# Editing a nanobody against a YCII-related protein

The target is a YCII-related domain-containing protein from Pseudomonadota, possibly just one domain of it. The binder is a nanobody of 123 residues. Every structure and binding outcome here is a computational prediction, not a measurement.

Target sequence: MNDYIILMLNDAPGGGDWDCYIAGLRQTGHFDGGSSIGDGVRLRKGDADQPAGLAVTGFLHVRAASIDDAKRYLAGNPDYEAGGSVEIRELPRG

Starting nanobody: QVQLQESGGGLVQAGSSLRLACAATGSVSSILRMGWYRQAPGKQRGMVAIILSSGSTYYADSVKGRFTISRDNAKNTVYLQMNSLKPEDTATYYCHALIEFDGELITYAESYWGQGTQVTVSS

This is the structural model for those sequences.
Amino acid sequence: MNDYIILMLNDAPGGGDWDCYIAGLRQTGHFDGGSSIGDGVRLRKGDADQPAGLAVTGFLHVRAASIDDAKRYLAGNPDYEAGGSVEIRELPRG
Amino acid sequence: QVQLQESGGGLVQAGSSLRLACAATGSVSSILRMGWYRQAPGKQRGMVAIILSSGSTYYADSVKGRFTISRDNAKNTVYLQMNSLKPEDTATYYCHALIEFDGELITYAESYWGQGTQVTVSS
Repeated sequence: MNDYIILMLNDAPGGGDWDCYIAGLRQTGHFDGGSSIGDGVRLRKGDADQPAGLAVTGFLHVRAASIDDAKRYLAGNPDYEAGGSVEIRELPRG
Repeated sequence: QVQLQESGGGLVQAGSSLRLACAATGSVSSILRMGWYRQAPGKQRGMVAIILSSGSTYYADSVKGRFTISRDNAKNTVYLQMNSLKPEDTATYYCHALIEFDGELITYAESYWGQGTQVTVSS
């Protein structure tokens, strides 16, 4: 089992039943949490602070056998089902 | 449920000003950000101006110094003051709101979009 992060992007048309979707993810036994993603700051040593990028609106942490297997967790995802973009990325083990 | 109502678009001459408004109504809880995106025919939808819950503002480079976003928190309404309009500002302008909800297990955010208002700037 590998760790993956699912990132919801800022282009979803809205709507959906998040509580139902998250309850389904929890029942798989392979959901490790998530949250909305709000405002932030971008820092570089020696530079003035800058605003964080606005591309992502939330994340979900899941476990799956492969990135292709992880795609099944998009079924019922309210942003994805409404035509919004989501990214799945591996969180490599250190 | 949340609805966004846009107003203030139109057809104007280059150099003119317009003011767009967008009101969020319905089950509005914690608004993380509101703002304006625009899309011209054959182009991708792009950010124009955003105001965050903190009051911080962000602008596309092409509109800096000409456009100003502001917010009336009591009315859940944002305004876009568009000065010194150029033909390249011609687009459909969409209001966007990102709203946070407390779910049973996690917090999540949901995007809401207006239907769009046309701004046409003739030379």

Residues are numbered sequentially along each chain, not by an antibody scheme.

The starting design lays its CDR3 loop along a target strand, with Thr107 pairing backbone to backbone with the target's Ser36. Around it, the binder's Leu105, Ile106 and Tyr108 lean on a target helix carrying Trp18, Ile22 and Arg26. CDR1 and CDR2 meet the target's loops at Asp39, Pro51 and Leu54, while the end of CDR3 follows the loop from Ala12 to Gly15. Each variant is built on the working design, the best so far, and compared with it.

## 1. Glu110 to Gln

In CDR3, Glu110 hydrogen-bonds to the backbone of the target's Gly15 and rests against Gly15 and Trp18. The variant's predicted verdict is strongly beneficial, and it becomes the working design.

Gln110 keeps the Gly15 contacts, though it leaves Trp18, and the binder's Ser111 loses a backbone bond to the target's Gly14. Charge is a plausible explanation for the gain: the amide can still hydrogen-bond, without bringing a negative charge near the target's Asp17 and Asp19.

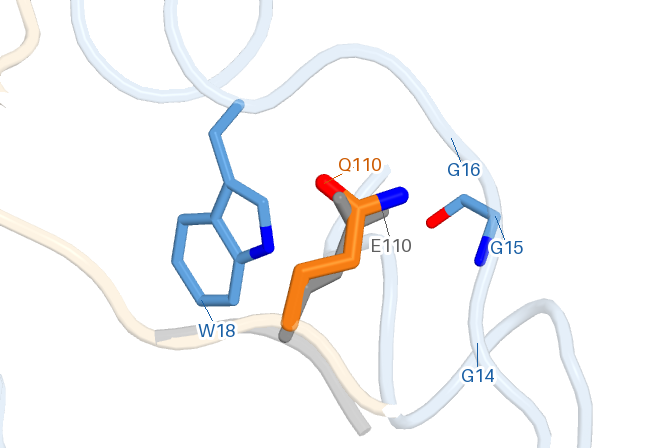
Glu110 to Gln beside the target's Gly15 and Trp18, with the old side chain gray, the new one orange and target residues blue. These views use one predicted model apiece and draw its polar contacts as dashes; some don't hold up in repeat predictions, and the text doesn't count them.

## 2. Ser54 to Thr, Leu105 to Ala, Ile106 to Thr

Ser54 in CDR2 hydrogen-bonds to the target's Asp39. In CDR3, Leu105 lies against the target's Ile22 and Arg26, and Ile106 against Ile22, Phe31 and Gly34. Predicted binding is greatly diminished in this mutant.

No reliable bound structure emerges. Stripping hydrophobic surface from two neighbors is a likely cause, but the three edits cannot be separated here.

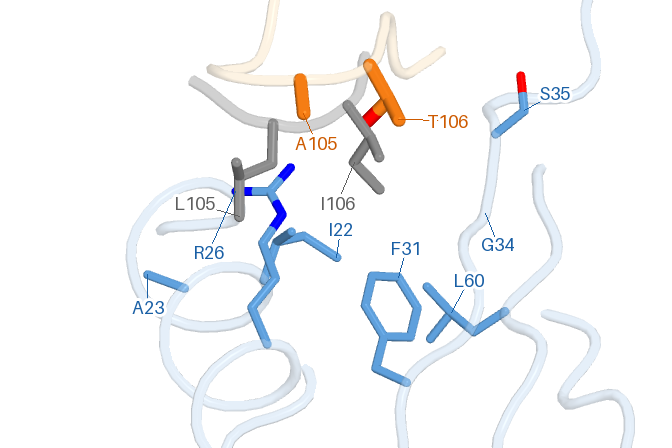
Leu105 to Ala and Ile106 to Thr near the target's Ile22, Arg26 and Phe31.

## 3. Tyr108 to Leu

Tyr108 in CDR3 sits against the target's Trp18. Putting leucine there hurts modelled binding badly.

Leu108 actually touches more of the target, reaching Ile22, Ser35 and Leu60 as well as Trp18. Elsewhere, however, the binder's Arg33, Tyr37 and Ser111 each lose a hydrogen bond. Replacing a flat ring with a branched side chain may shift how the whole nanobody sits.

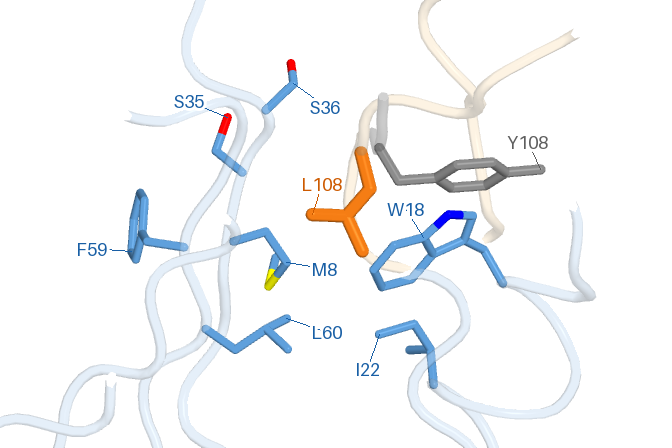
Tyr108 to Leu among the target's Trp18, Ile22, Ser35 and Leu60.

## 4. Tyr58 to Leu, Glu100 to Ile, Tyr108 to Phe

Tyr58 in CDR2 covers the target's Pro51 and Leu54 and hydrogen-bonds to the Ala52 backbone. Glu100 bonds to the target's Ser36, and Tyr108 meets Trp18. The computed verdict is severely detrimental.

The variant has no dependable placement on the target. Each edit removes a side chain's ability to hydrogen-bond, which could matter, though none can be singled out.

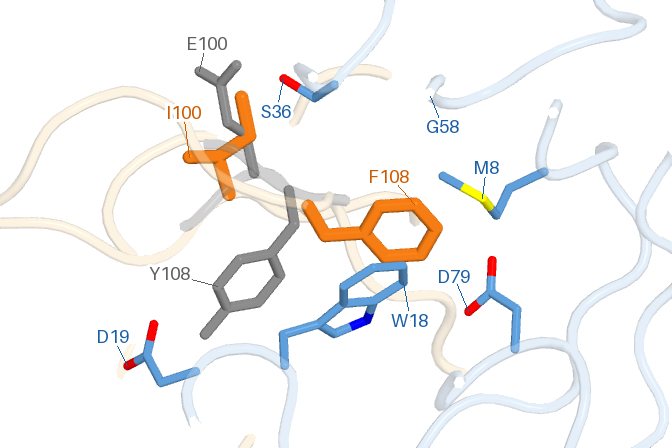
Tyr108 to Phe and Glu100 to Ile near the target's Trp18 and Ser36, with the variant laid onto the earlier design's pose.

## 5. Ile106 to Thr

This time the edit comes alone, at the residue nestled against the target's Ile22, Phe31 and Gly34. The mutant's expected binding falls steeply.

Its position on the target becomes uncertain. Threonine branches like isoleucine but is shorter and carries a hydroxyl, which probably suits this greasy patch poorly. This edit by itself could account for the result of variant 2.

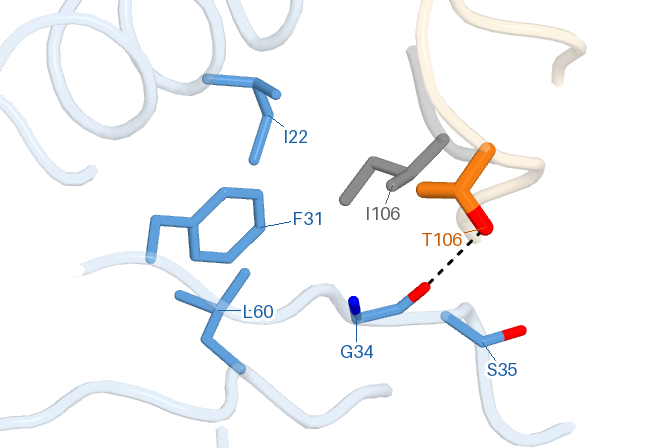
Ile106 to Thr facing the target's Ile22, Phe31 and Gly34.

## 6. Leu32 to Asp, Ser54 to Met, Tyr58 to Leu

Leu32 in CDR1 only grazes the target's Ser36, Ile37 and Gly38. Ser54 bonds to the target's Asp39, and Tyr58 lies over Pro51 and Leu54. Together, the edits are predicted to do binding great harm.

No convincing complex forms in the model. A new negative charge near the target's Asp39 is one suspect, and the loss of the tyrosine ring is another.

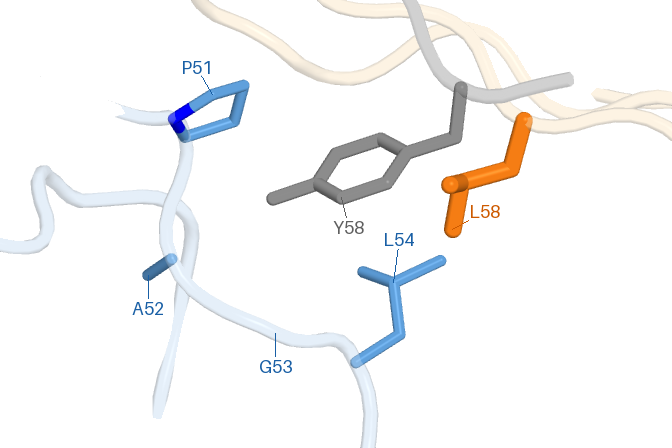
Tyr58 to Leu beside the target loop from Pro51 to Leu54.

## 7. Leu32 to Asn, Tyr58 to Trp, Gln110 to Ser

Leu32 skims the target's Ser36 to Gly38, Tyr58 rests on the Pro51 loop, and Gln110 bonds to the Gly15 backbone. This variant comes out as highly detrimental in the prediction.

There is no trustworthy structure to inspect. Tryptophan may be too bulky or serine too short, but with edits in all three CDRs the cause stays open.

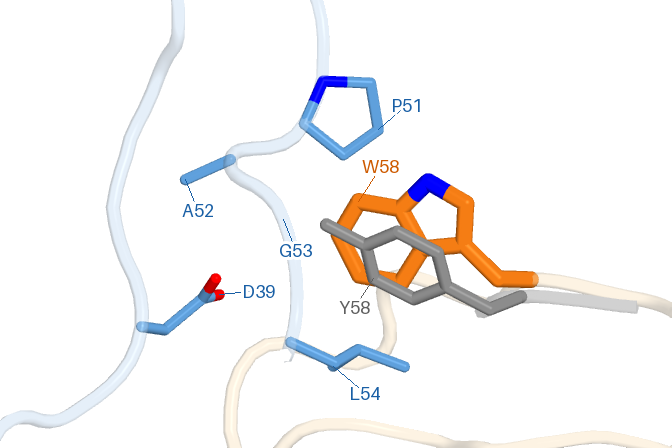
Tyr58 to Trp near the target's Asp39, Pro51 and Leu54, with the variant overlaid on the earlier design's pose.

## 8. Ser56 to His, Ile106 to Thr

Ser56 in CDR2 makes only glancing contact with the target's Asp39, while Ile106 sits on the patch around Ile22 and Phe31. Modelled binding is much weaker for this mutant.

The binding arrangement is unresolved. Thr106 does similar damage alone, so all we learn about His56 is that it offers no rescue.

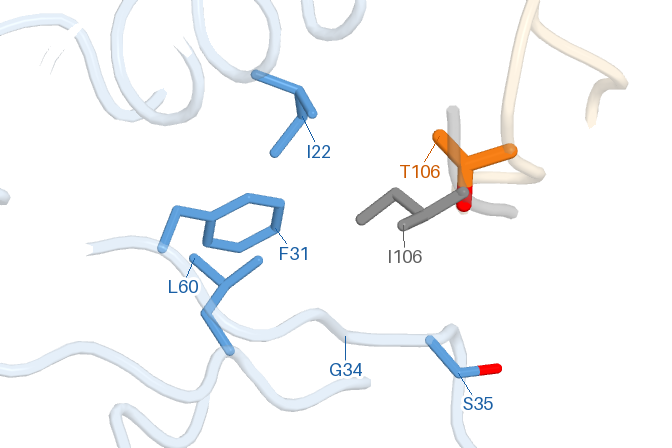
Ile106 to Thr by the target's Ile22, Phe31 and Gly34, with the variant superimposed on the earlier design's pose.

## 9. Thr107 to Tyr

Thr107 pairs its backbone with that of the target's Ser36. Tyrosine at this position is computed to hurt binding considerably.

The pairing survives, but the binder's Glu104 loses its backbone bond to the target's Asp19. Threonine's branched side chain favors an extended strand, so a large ring may hold this stretch of CDR3 less well.

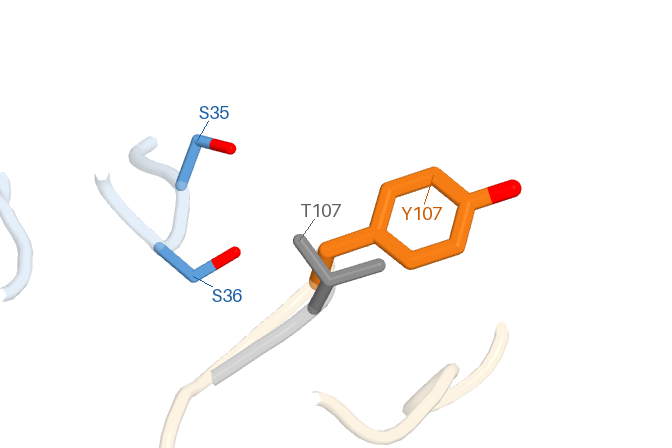
Thr107 to Tyr alongside the target's Ser35 and Ser36.

## 10. Gly103 to Pro

Gly103 in CDR3 just brushes the target's Asp19. The predicted effect of proline is strongly detrimental.

The model cannot place this variant with confidence. With so little contact to lose, the likely cause is loop shape: glycine allows backbone angles that proline's ring forbids.

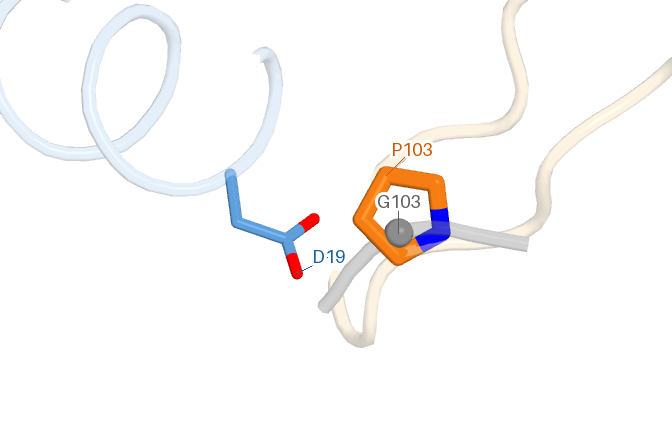
Gly103 to Pro near the target's Asp19.

## 11. Ser54 to Ala

The binder's Ser54 touches the target's Asp39 and hydrogen-bonds to it. Predicted binding is about the same in the mutant, and the working design keeps its serine.

Ala54 still touches Asp39 and now bonds to it through the backbone, which may make up for the missing hydroxyl. The binder's Trp113 loses its bond to the target's Ala12 at little apparent cost.

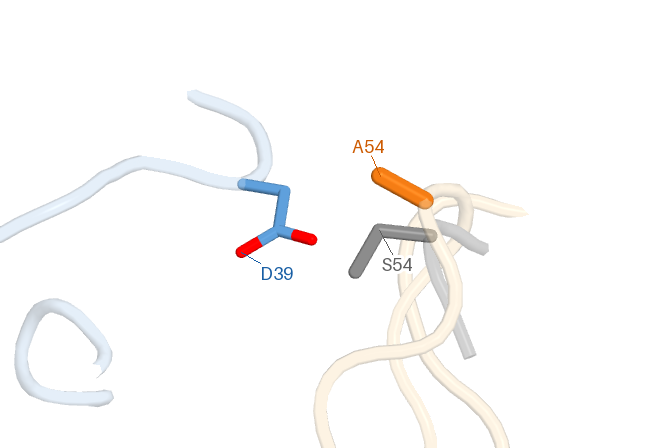
Ser54 to Ala next to the target's Asp39.

## 12. Arg33 to Met

Arg33 in CDR1 rests on the target's Leu54 and hydrogen-bonds to Asn10 and to the backbones of Leu54 and Val56. Methionine here is expected to set binding back a long way.

Met33 retains only the Leu54 packing, and the binder's Tyr37 also lets go of the target's Asn10. A wholly nonpolar side chain seems a poor match for a spot ringed with polar groups.

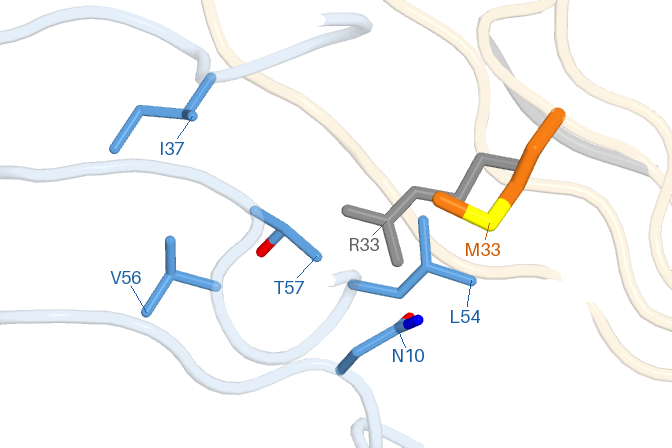
Arg33 to Met among the target's Asn10, Leu54 and Val56.

## 13. Leu105 to Phe, Ala109 to Asn, Ser111 to Asp

All three lie in CDR3. Leu105 leans on the target's Ile22 and Arg26, Ala109 lightly touches Trp18, Ser36 and Thr57, and Ser111 bonds to the Ala12 backbone. The modelled verdict is very unfavorable.

No credible bound arrangement is found. Crowding from larger side chains or the added negative charge could be responsible.

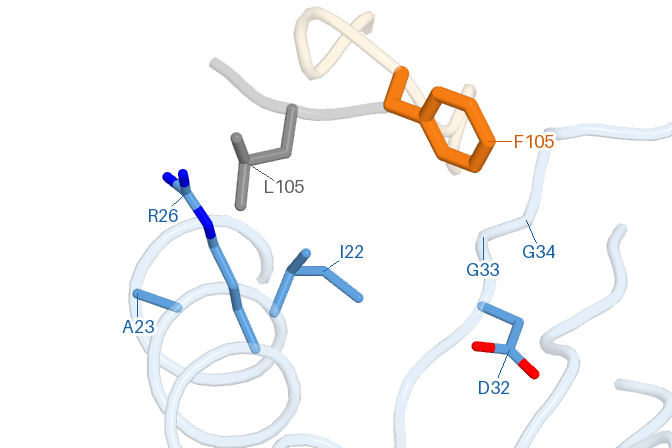
Leu105 to Phe near the target's Ile22 and Arg26, with the variant laid onto the earlier design's pose.

## 14. Ile106 to Phe

Ile106 contacts the target's Ile22, Phe31 and Gly34. With phenylalanine in its place, computed binding is sharply diminished.

Phe106 keeps Ile22 and Gly34 but misses Phe31, and the binder's distant Arg33 and Tyr37 lose hydrogen bonds. Taken with the threonine result, this suggests that the patch needs isoleucine's shape as well as its hydrophobicity.

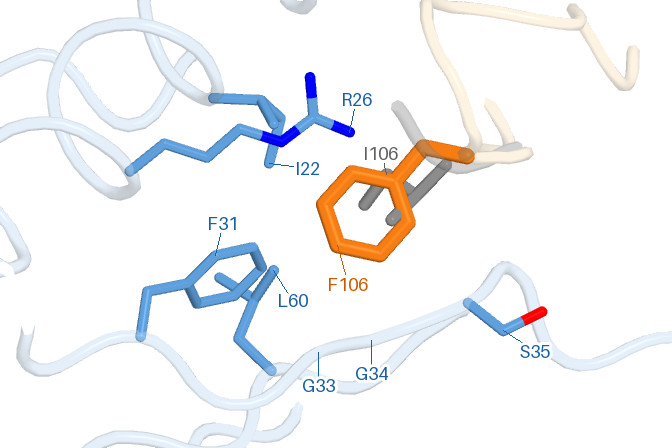
Ile106 to Phe beside the target's Ile22, Phe31 and Gly34.

## 15. Leu52 to Phe, Glu100 to Phe

Leu52 in CDR2 lies against the target's Asp39 and Leu54, and Glu100 bonds to Ser36. The pair of edits hurts predicted binding severely.

The complex cannot be modelled reliably. One ring may crowd Asp39, while the other cannot hydrogen-bond to Ser36, and either could explain the result.

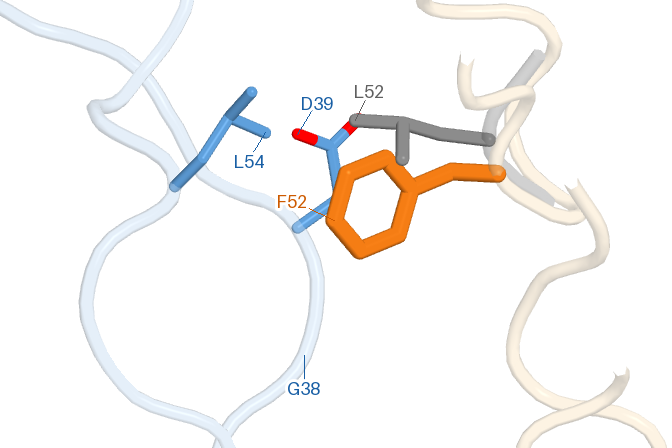
Leu52 to Phe near the target's Gly38, Asp39 and Leu54.

## 16. Arg33 to Trp

Arg33 ties into the target's Asn10 and the backbones of Leu54 and Val56. The tryptophan variant is predicted to be detrimental, though less so than the methionine one.

Trp33 presses against Asn10, Leu54 and Thr57 but makes none of arginine's hydrogen bonds. Its broader packing may partly offset that loss.

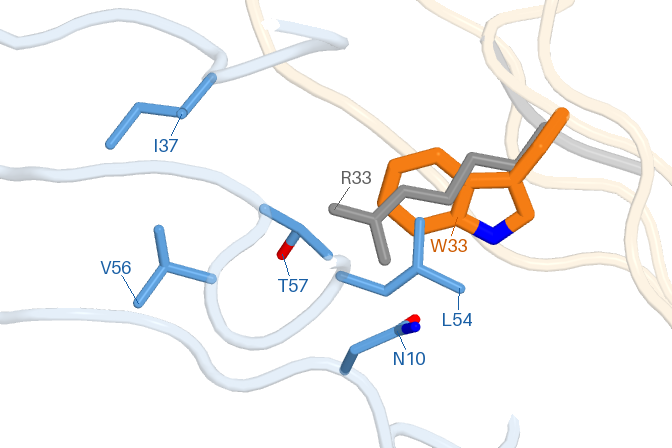
Arg33 to Trp among the target's Asn10, Leu54 and Thr57.

## 17. Ser56 to Lys, Ser111 to Asn

Ser56 sits at the fringe of the target's Asp39, and Ser111 bonds to the Ala12 backbone. The mutant's modelled binding is diminished.

Lys56 finds no stable partner, despite the nearby acid, and Asn111 touches Ala12 without bonding to it. The binder's Arg33 and Ser54 lose hydrogen bonds too. These losses plausibly explain the drop, though either edit could be behind them.

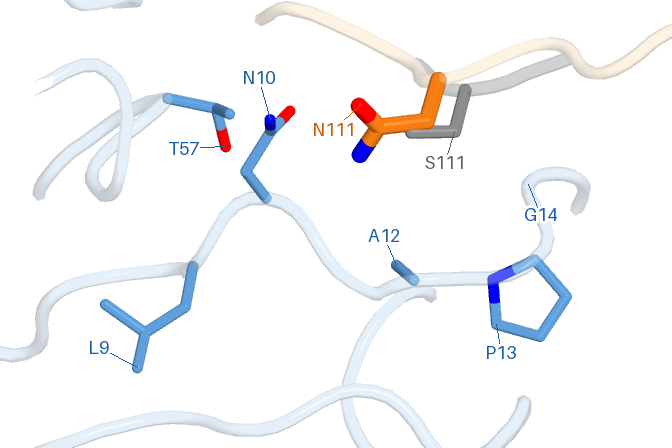
Ser111 to Asn by the target's Ala12, Pro13 and Gly14.

## 18. Leu32 to Ile, Leu52 to Gly

Leu32 has only faint contact with the target's Ser36 to Gly38, while Leu52 rests on Asp39 and Leu54. These edits are predicted to help binding, and both enter the working design.

Ile32 settles against the target's Gly38. Gly52 hardly reaches Asp39, but the backbones of the binder's Ser53 and Ser54 now bond to that aspartate, and Ser56 meets the target's Pro51. Removing bulk may let CDR2 close around Asp39, although neither edit is tested alone.

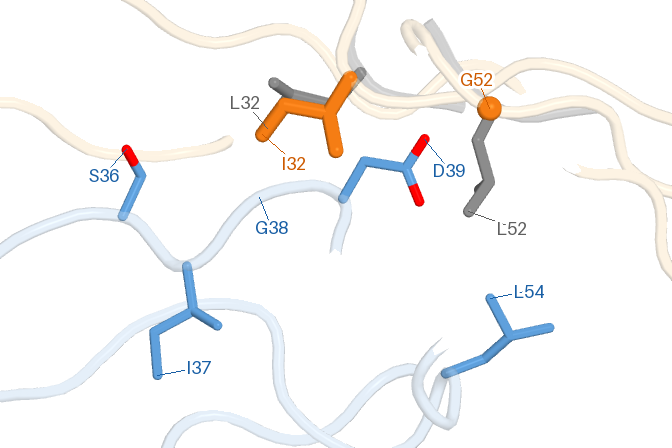
Leu32 to Ile and Leu52 to Gly around the target's Gly38, Asp39 and Leu54.

## 19. Arg33 to His, Ser54 to Thr, Glu100 to Gln

Arg33 now bonds to the target's Asn10 and Leu54 backbone, Ser54 to Asp39, and Glu100 to Ser36. The computed verdict is beneficial, and all three edits are carried forward.

His33 gives up arginine's bonds and packs against the target's Asp39 and Leu54. Thr54 keeps the bonds to Asp39 and adds packing, while Gln100 holds Ser36 without a negative charge. The binder's Tyr37, Tyr58 and Trp113 each lose a hydrogen bond. Compact, polar histidine may fit where methionine and tryptophan do not, but its neighbors have changed too, and the credit belongs to the set.

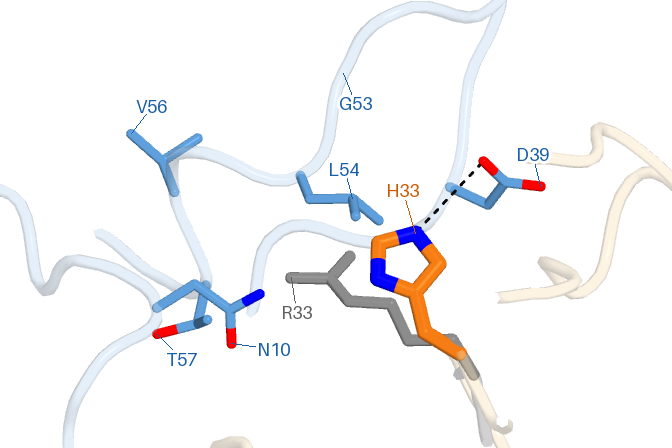
Arg33 to His near the target's Asn10, Asp39 and Leu54.

## The final design

Variant 19 is the best overall, with a confidently modelled interface and far better predicted binding than the start. It carries Ile32, His33, Gly52, Thr54, Gln100 and Gln110.

Final nanobody: QVQLQESGGGLVQAGSSLRLACAATGSVSSIIHMGWYRQAPGKQRGMVAIIGSTGSTYYADSVKGRFTISRDNAKNTVYLQMNSLKPEDTATYYCHALIQFDGELITYAQSYWGQGTQVTVSS

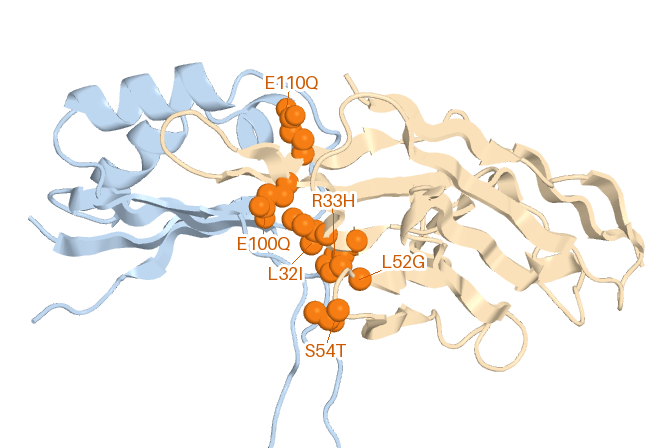
The final complex, with the target pale blue, the binder pale orange and side chains that differ from the start as orange spheres.

## What this target wants

The predictions favor a CDR3 that keeps its hydrophobic core and its shape: Ile106 on the target's Ile22 and Phe31, Thr107 paired with Ser36, Tyr108 against Trp18, and Gly103 in the loop. The binder's Leu105 and Tyr58 also pack at the interface, though they are only ever changed alongside other residues.

Around that core, they favor neutral hydrogen-bonding side chains, most clearly Gln110 at the target's Gly15 and, less certainly, Gln100 at Ser36. Near the target's Asp39, they favor a compact CDR2 that offers its backbone, with Gly52 and a small residue at binder position 54, accompanied by Ile32 and a polar residue at position 33.

They disfavor a polar or aromatic replacement at binder position 106, a large ring at 107, leucine at 108, proline at 103, methionine or tryptophan at 33, and a negative charge at 110. Extra local contacts are no guarantee of better predicted binding, especially when hydrogen bonds disappear elsewhere.